# Designing a nanobody against a CRM domain-containing protein

The target was a CRM domain-containing protein from Pseudomonadota.

Target sequence: MPLSKKQIKFLRAKCHDLKAVIMLGQKGLTEEVLNELEIALTHHELVKIKLSVDDRDERKKMIVKICEKSQSKEVQSIGKTLSVYRVNPDKAIIEIPKG

Starting nanobody, numbered sequentially rather than by an antibody scheme: QVQLQESGGGLVQAGGSLRLSCAASGRTISDYDMGWFRKAPGKEREFVAAIKRDDGITYYADSVKGRFAFSRDNAKNTVYLQMNSLKPEDTAVYYCVAYSFEKYGRSYGLIKLYWGQGTQVTVSS

The predicted pose of the binder on its target:
Amino acid sequence: MPLSKKQIKFLRAKCHDLKAVIMLGQKGLTEEVLNELEIALTHHELVKIKLSVDDRDERKKMIVKICEKSQSKEVQSIGKTLSVYRVNPDKAIIEIPKG
Amino acid sequence: QVQLQESGGGLVQAGGSLRLSCAASGRTISDYDMGWFRKAPGKEREFVAAIKRDDGITYYADSVKGRFAFSRDNAKNTVYLQMNSLKPEDTAVYYCVAYSFEKYGRSYGLIKLYWGQGTQVTVSS
Repeated sequence: MPLSKKQIKFLRAKCHDLKAVIMLGQKGLTEEVLNELEIALTHHELVKIKLSVDDRDERKKMIVKICEKSQSKEVQSIGKTLSVYRVNPDKAIIEIPKG
Repeated sequence: QVQLQESGGGLVQAGGSLRLSCAASGRTISDYDMGWFRKAPGKEREFVAAIKRDDGITYYADSVKGRFAFSRDNAKNTVYLQMNSLKPEDTAVYYCVAYSFEKYGRSYGLIKLYWGQGTQVTVSS
């Protein structure tokens, strides 16, 4: 389910205080990175990823792949930094506004 | 730095129970969040359960909710995964993981994962 404009604005405000938790190196989206991302999303719901991909088109493809494999939603992409969100329905951490 | 050793795996009939243990050495587990992942042949490693260091809140994959219980014993430097109502699809090598969110200056933190060697769980039908 896509995030509403209001929900994205709310989550983007929270990204200001986030530190990068995941670093995507030259090996790309490895099983190790996916395991790190799963843990981070489970514990934080909103996660910042540093992408070491210089080519803009390749970076866009990587963003799509990250969101698909982690079943998360893109919140913000600024330069080489991606923030993604995935709700933890059993024990929600971020109280997201209504749509 | 932290070293993890899993135990308690084995062969069990469907509907049975096993308790996995993960003993840590080198560092105290109170400094880490802890988790379990599993890997079945031909599949990627999948998340099973996590427990936070600060508040002890547990999280579970949908496939194991209500059947598995994750606990930690800081005095024994050990975490446990109680597995009940086991199914053949739970057959996998189970890996204990320790992790922390390490800060680099003010702008960045990183997750570092420390894996155990794994213990085999086989559930026969």

All structures here were computed, and every effect on binding was inferred from those models rather than measured.

## CDR2 and CDR3 along the target's Leu18–His43 stretch

The first mutant, Lys52Thr + Ser107Asp, made the modelled interface deteriorate. In the starting design, the binder's Lys52 (CDR2) grazed the target's His43, and Ser107 (CDR3) lay lightly against the target's Leu18 and Lys19. The mutant could not be placed with confidence. A new carboxylate near the target's Asp17 may have been unwelcome, but the two changes could not be separated.

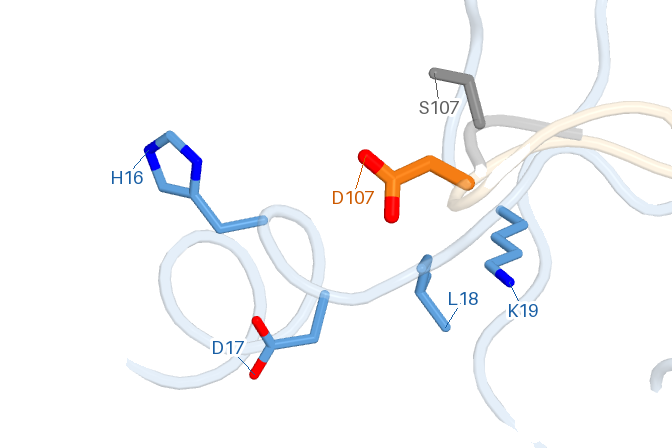
Ser107Asp laid onto the earlier pose near target His16, Asp17, Leu18 and Lys19, with the old side chain gray, the new one orange and target residues blue. Throughout, dashed lines are the polar contacts of just the one model drawn; a bond that most other predictions lack is treated as absent in the text.

With Arg106Trp + Ile111Trp, the modelled interface also deteriorated. Both positions lay in CDR3, where Arg106 had no lasting partner and Ile111 rested on the target's Val21 and Ala40. No reliable pose emerged, perhaps because an indole ring needed more room than that small hydrophobic patch offered.

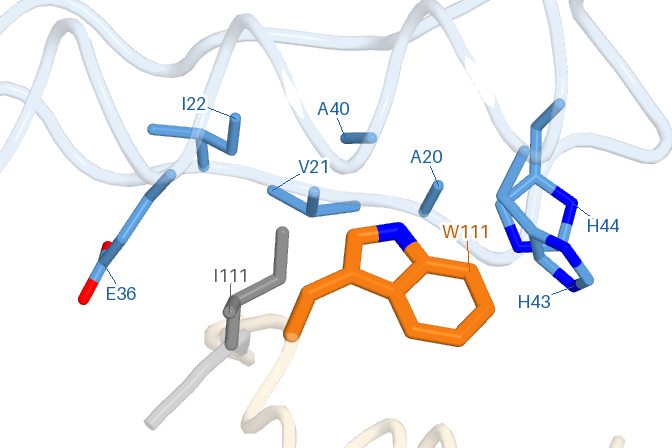
Ile111Trp among target residues including Val21, Ile22 and Ala40.

Gly109Trp + Ile111Phe likewise gave a poorer modelled interface. Gly109 of CDR3 had formed a main-chain hydrogen bond with the target's Val21, which Ile111 also touched. Glycine allows close approach and unusual backbone angles, so two aromatic rings here may have crowded the loop. The mutant's placement was uncertain.

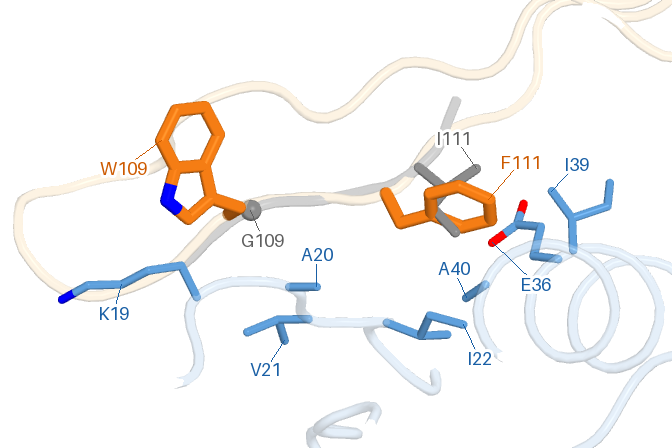
Gly109Trp + Ile111Phe near target Ala20, Val21, Ile22 and Ala40.

The modelled interface worsened under Tyr99Ser + Leu110Ile. The binder's Tyr99, in CDR3, had lain against Ile39 and His43 of a target helix and hydrogen-bonded to His43, whereas Leu110 only skimmed target residues Ala20 to Ile22. Serine keeps a hydroxyl but lacks the ring's surface and reach, making it the likelier reason that no dependable pose was found.

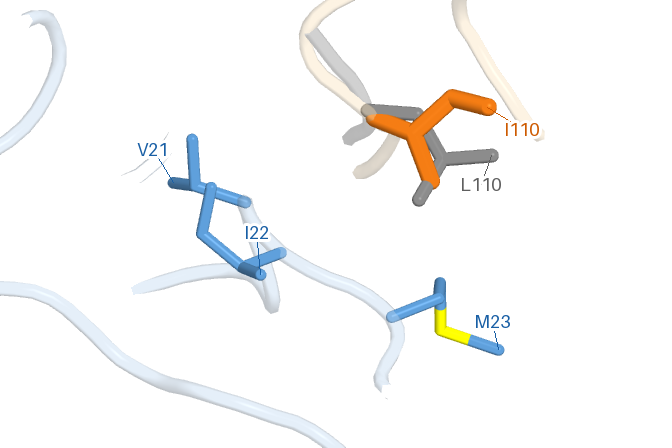
Leu110Ile laid onto the earlier pose beside target Val21, Ile22 and Met23.

Arg106Lys + Leu110Tyr was another step down for the modelled interface. The first change kept a positive charge at a position without a steady contact, and the second put a larger ring at the fringe of the target's Ala20–Ile22 segment. Those sparse contacts did not explain why the docking became uncertain.

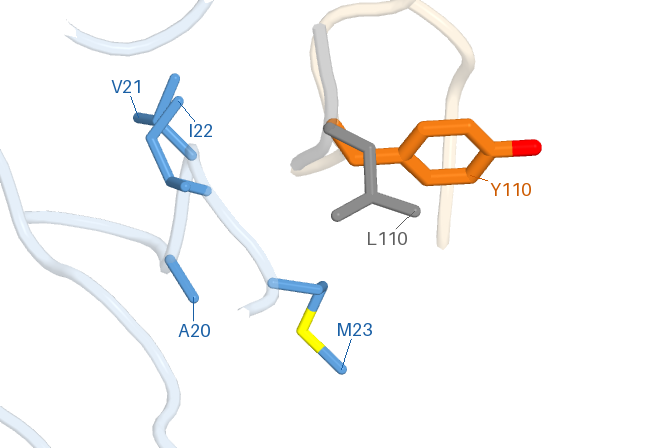
Leu110Tyr laid onto the earlier pose near target Ala20, Val21, Ile22 and Met23.

Thr58Gln + Ile111Trp made the modelled interface deteriorate too, and left the pose unresolved. Thr58 of CDR2 had bonded to the target's Lys91 through its backbone, which glutamine could in principle also do. Suspicion therefore fell again on a large ring at position 111, although that change was never tested alone.

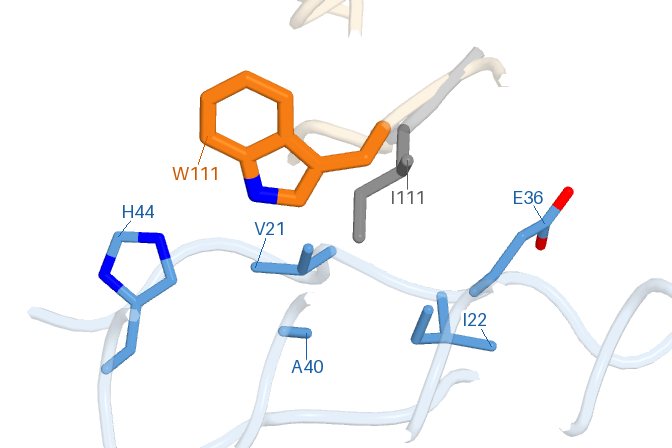
Ile111Trp laid onto the earlier pose near target Val21, Ile22, Glu36, Ala40 and His44.

Lys103Arg + Ile111Val improved the modelled interface, and this mutant replaced the starting design as the incumbent. Neither lysine nor arginine at CDR3 position 103 held a steady contact, and the shorter Val111 gave up the packing on the target's Val21 and Ala40. Nearby, the binder's Ser107 now sat against Leu18 and Lys19 and hydrogen-bonded to the Lys19 backbone. The loop may have settled differently, though neither change could be credited alone.

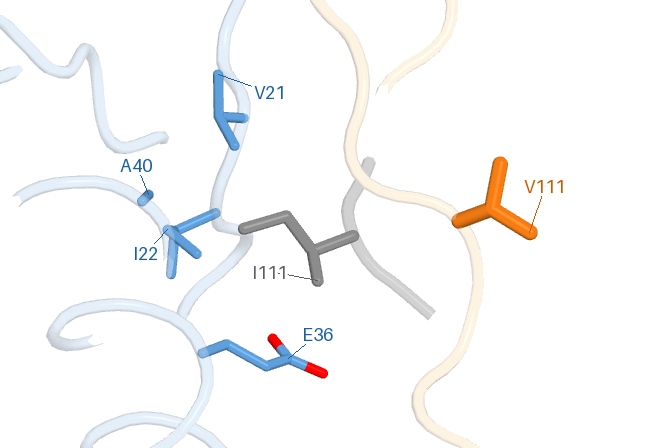
Ile111Val beside target Val21, Ile22, Glu36 and Ala40.

Against this new incumbent, Lys52Ser + Ser107His caused the modelled interface to deteriorate sharply. Lys52 still only brushed the target's His43, but Ser107 now had a hydrogen bond to lose. A small hydroxyl can tuck against a main chain where an imidazole may not fit, which could explain the lack of a trustworthy pose.

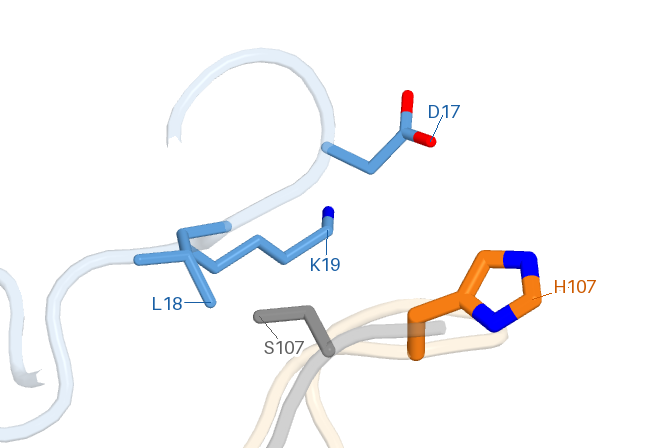
Ser107His laid onto the earlier pose near target Asp17, Leu18 and Lys19.

## The His43 helix and the Asn88–Lys91 loop

The single change Tyr59Phe improved the modelled interface and was carried forward. In CDR2, Tyr59 had packed against the target's Thr42, His43, Asn88 and Lys91, and phenylalanine kept all but His43. The ring thus seemed sufficient, and dropping the hydroxyl may have spared the cost of burying a polar group. Elsewhere, the binder's Tyr104 left Lys19, Arg106 lost a salt bridge to Asp17, and Ser107 drew away from Leu18, so the contacts alone did not account for the gain.

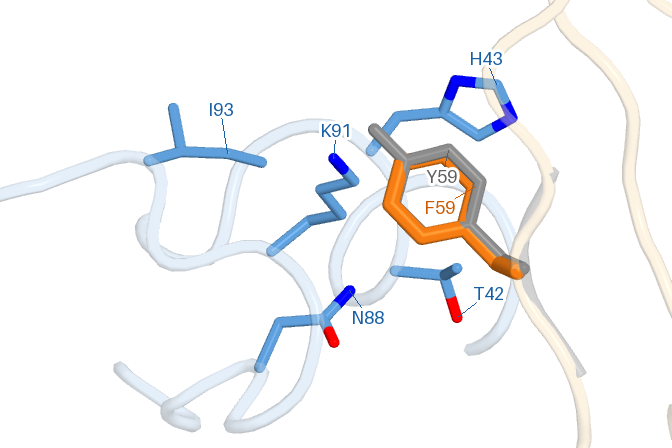
Tyr59Phe among target Thr42, His43, Asn88, Lys91 and Ile93.

A steep decline in the modelled interface followed Asp33Gln + Ala50Asn. Asp33 of CDR1 had pressed against the target's His43, and Ala50 of CDR2 lay just within reach of it. Both replacements were larger, and one removed a negative charge beside the histidine. Either crowding or altered electrostatics could have left the mutant without a well-defined pose.

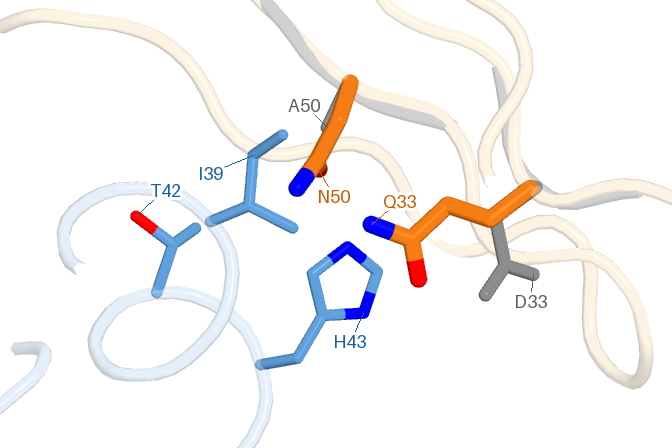
Asp33Gln + Ala50Asn laid onto the earlier pose near target Ile39, Thr42 and His43.

Tyr99Leu on its own made the modelled interface deteriorate markedly, with no convincing placement. Leucine offered hydrophobic surface for the target's Ile39, but neither a flat ring nor a hydrogen-bonding group for His43. Together with the earlier serine mutant, this suggested that the site needed tyrosine's combination of shape and polarity.

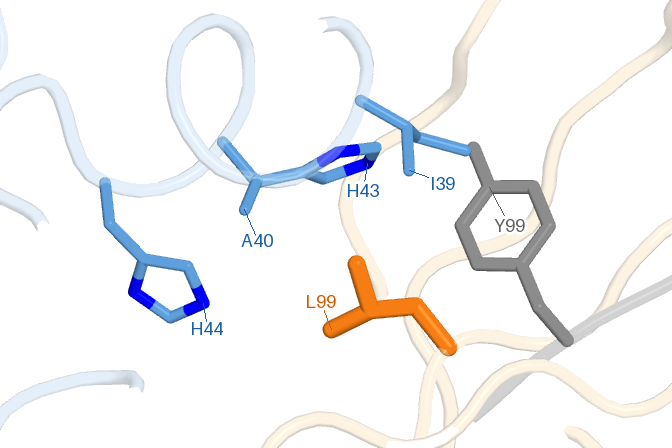
Tyr99Leu facing target Ile39, Ala40, His43 and His44.

Phe59Tyr + Leu113Val left the modelled interface far poorer and the pose in doubt. The first change restored the hydroxyl beside the target's Thr42, Asn88 and Lys91. The second shortened a CDR3 side chain that had covered Glu36 and Ile39 on the target helix. Because earlier designs had docked with Tyr59, the reduced reach of valine was the more probable cause.

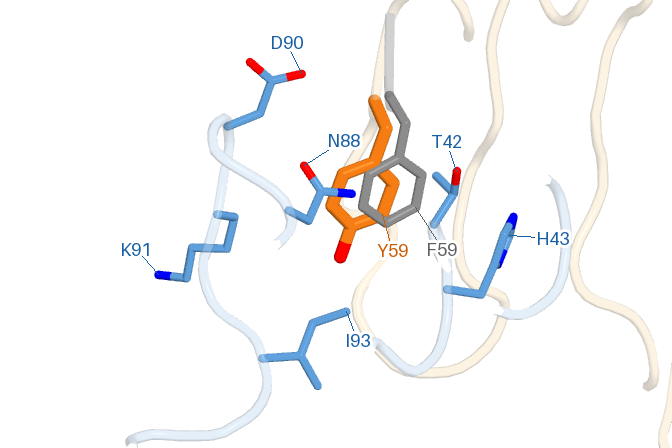
Phe59Tyr near target Thr42, His43, Asn88 and Lys91.

With Phe59Asn + Arg106Val, the modelled interface again deteriorated greatly, and no firm pose remained. Asparagine replaced the ring between the target's Thr42 and Lys91 with a small polar amide. Arg106 had been only marginally in touch with Leu18 and Lys19. Lost aromatic packing was a plausible explanation, though a β-branched valine might also have constrained CDR3.

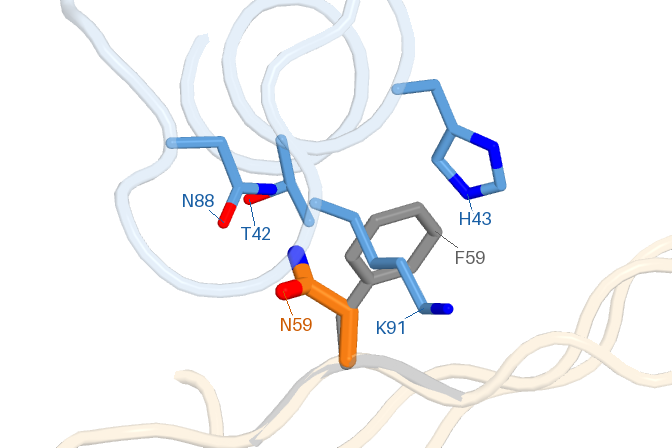
Phe59Asn laid onto the earlier pose among target Thr42, His43, Asn88 and Lys91.

The modelled interface fell well below the incumbent's with Phe59Tyr + Leu113Pro. Proline lacks the reach with which Leu113 met the target's Glu36 and Ile39, and it also restricts the backbone. The uncertain docking echoed the valine mutant and pointed toward position 113, but both mutants also carried Tyr59.

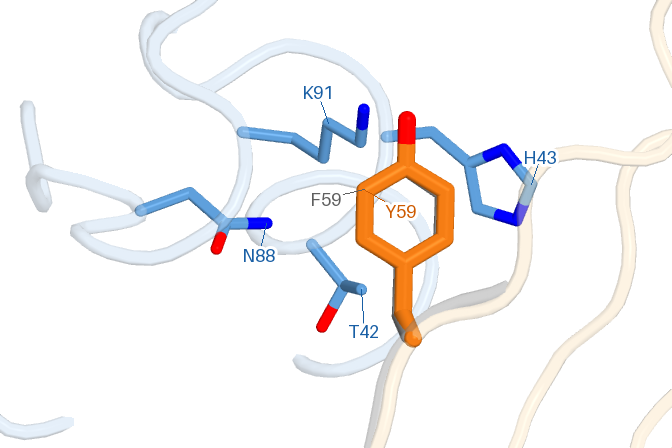
Phe59Tyr laid onto the earlier pose beside target Thr42, His43, Asn88 and Lys91.

## CDR3 beside Leu18 and Lys19

Arg106Gly + Val111Thr improved the modelled interface substantially and became the incumbent. Neither position gripped the target: Gly106 grazed Asp17 and Leu18, where arginine had grazed Leu18 and Lys19, and Thr111, like valine, had no steady partner. The gains appeared at neighbouring binder residues. Ser107 packed on Leu18 and hydrogen-bonded to the Lys19 backbone, while Tyr108 bonded to the backbone of Leu46 in a target strand. Glycine may have let the loop bend into place, and threonine may have better suited an exposed position, but their contributions were not separated.

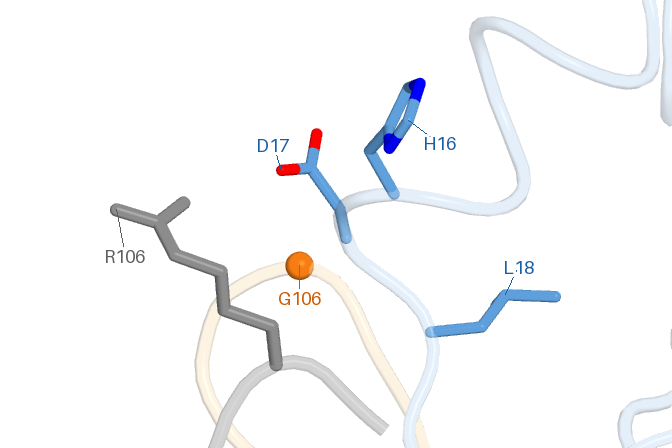
Arg106Gly near target His16, Asp17 and Leu18.

Tyr99Ser + Ser107His made the modelled interface deteriorate severely, leaving no credible pose. It replaced the binder's ring against Ile39 and His43 and also the small residue bonded to the Lys19 backbone. Each change had appeared in an earlier losing mutant, and either could have been responsible here.

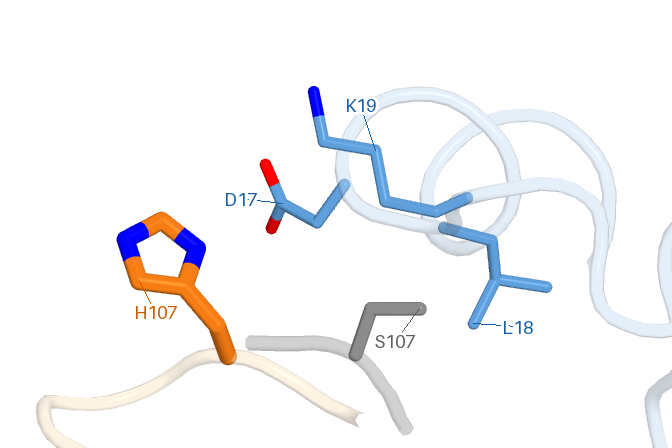
Ser107His laid onto the earlier pose beside target Asp17, Leu18 and Lys19.

## The assembled interface

The best design carried Tyr59Phe + Lys103Arg + Arg106Gly + Ile111Thr. Its modelled interface was confidently predicted and far better than that of the starting design.

Final sequence: QVQLQESGGGLVQAGGSLRLSCAASGRTISDYDMGWFRKAPGKEREFVAAIKRDDGITFYADSVKGRFAFSRDNAKNTVYLQMNSLKPEDTAVYYCVAYSFERYGGSYGLTKLYWGQGTQVTVSS

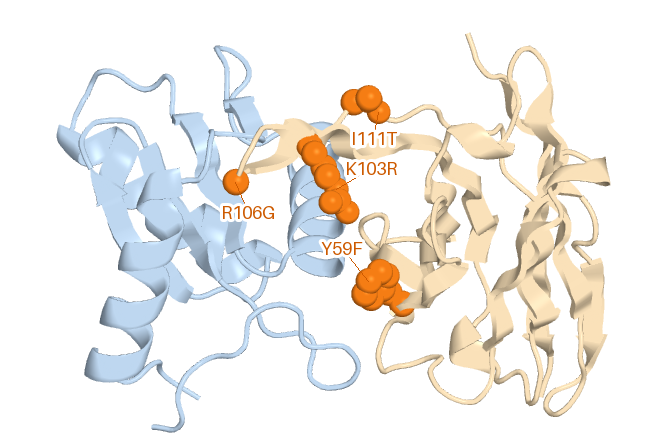
The whole final complex, with the target pale blue, the binder pale orange and side chains that differ from the start as orange spheres.

## What the target wants from a binder

The predictions favored aromatic and hydrophobic cover for the target helix running from Glu32 to His44. Tyrosine at binder position 99 had the clearest support, packing on Ile39 and hydrogen-bonding to His43. Phenylalanine was preferred to tyrosine at 59, against Thr42, His43 and Lys91, and leucine appeared to suit 113, along Glu32 to Ile39. Asp33, Phe101 and Leu110 added to this face, as did the framework's Phe37, Phe47 and Trp115. At the edges, the binder's Glu44 and Lys65 formed salt bridges with the target's Lys69 and Asp90, although Phe101 and these framework residues were never varied.

In CDR3, the models favored a small hydroxyl at 107 and a tyrosine at 108 for bonding to the target's main chain, with glycine at 106 and threonine at 111 as a pair. They argued against removing the rings at 59 and 99, shortening Leu113, adding bulk at 107, 109 or 111, and enlarging residues 33 and 50 beside His43. Except at position 99, these cautions came from paired changes and remained inferences.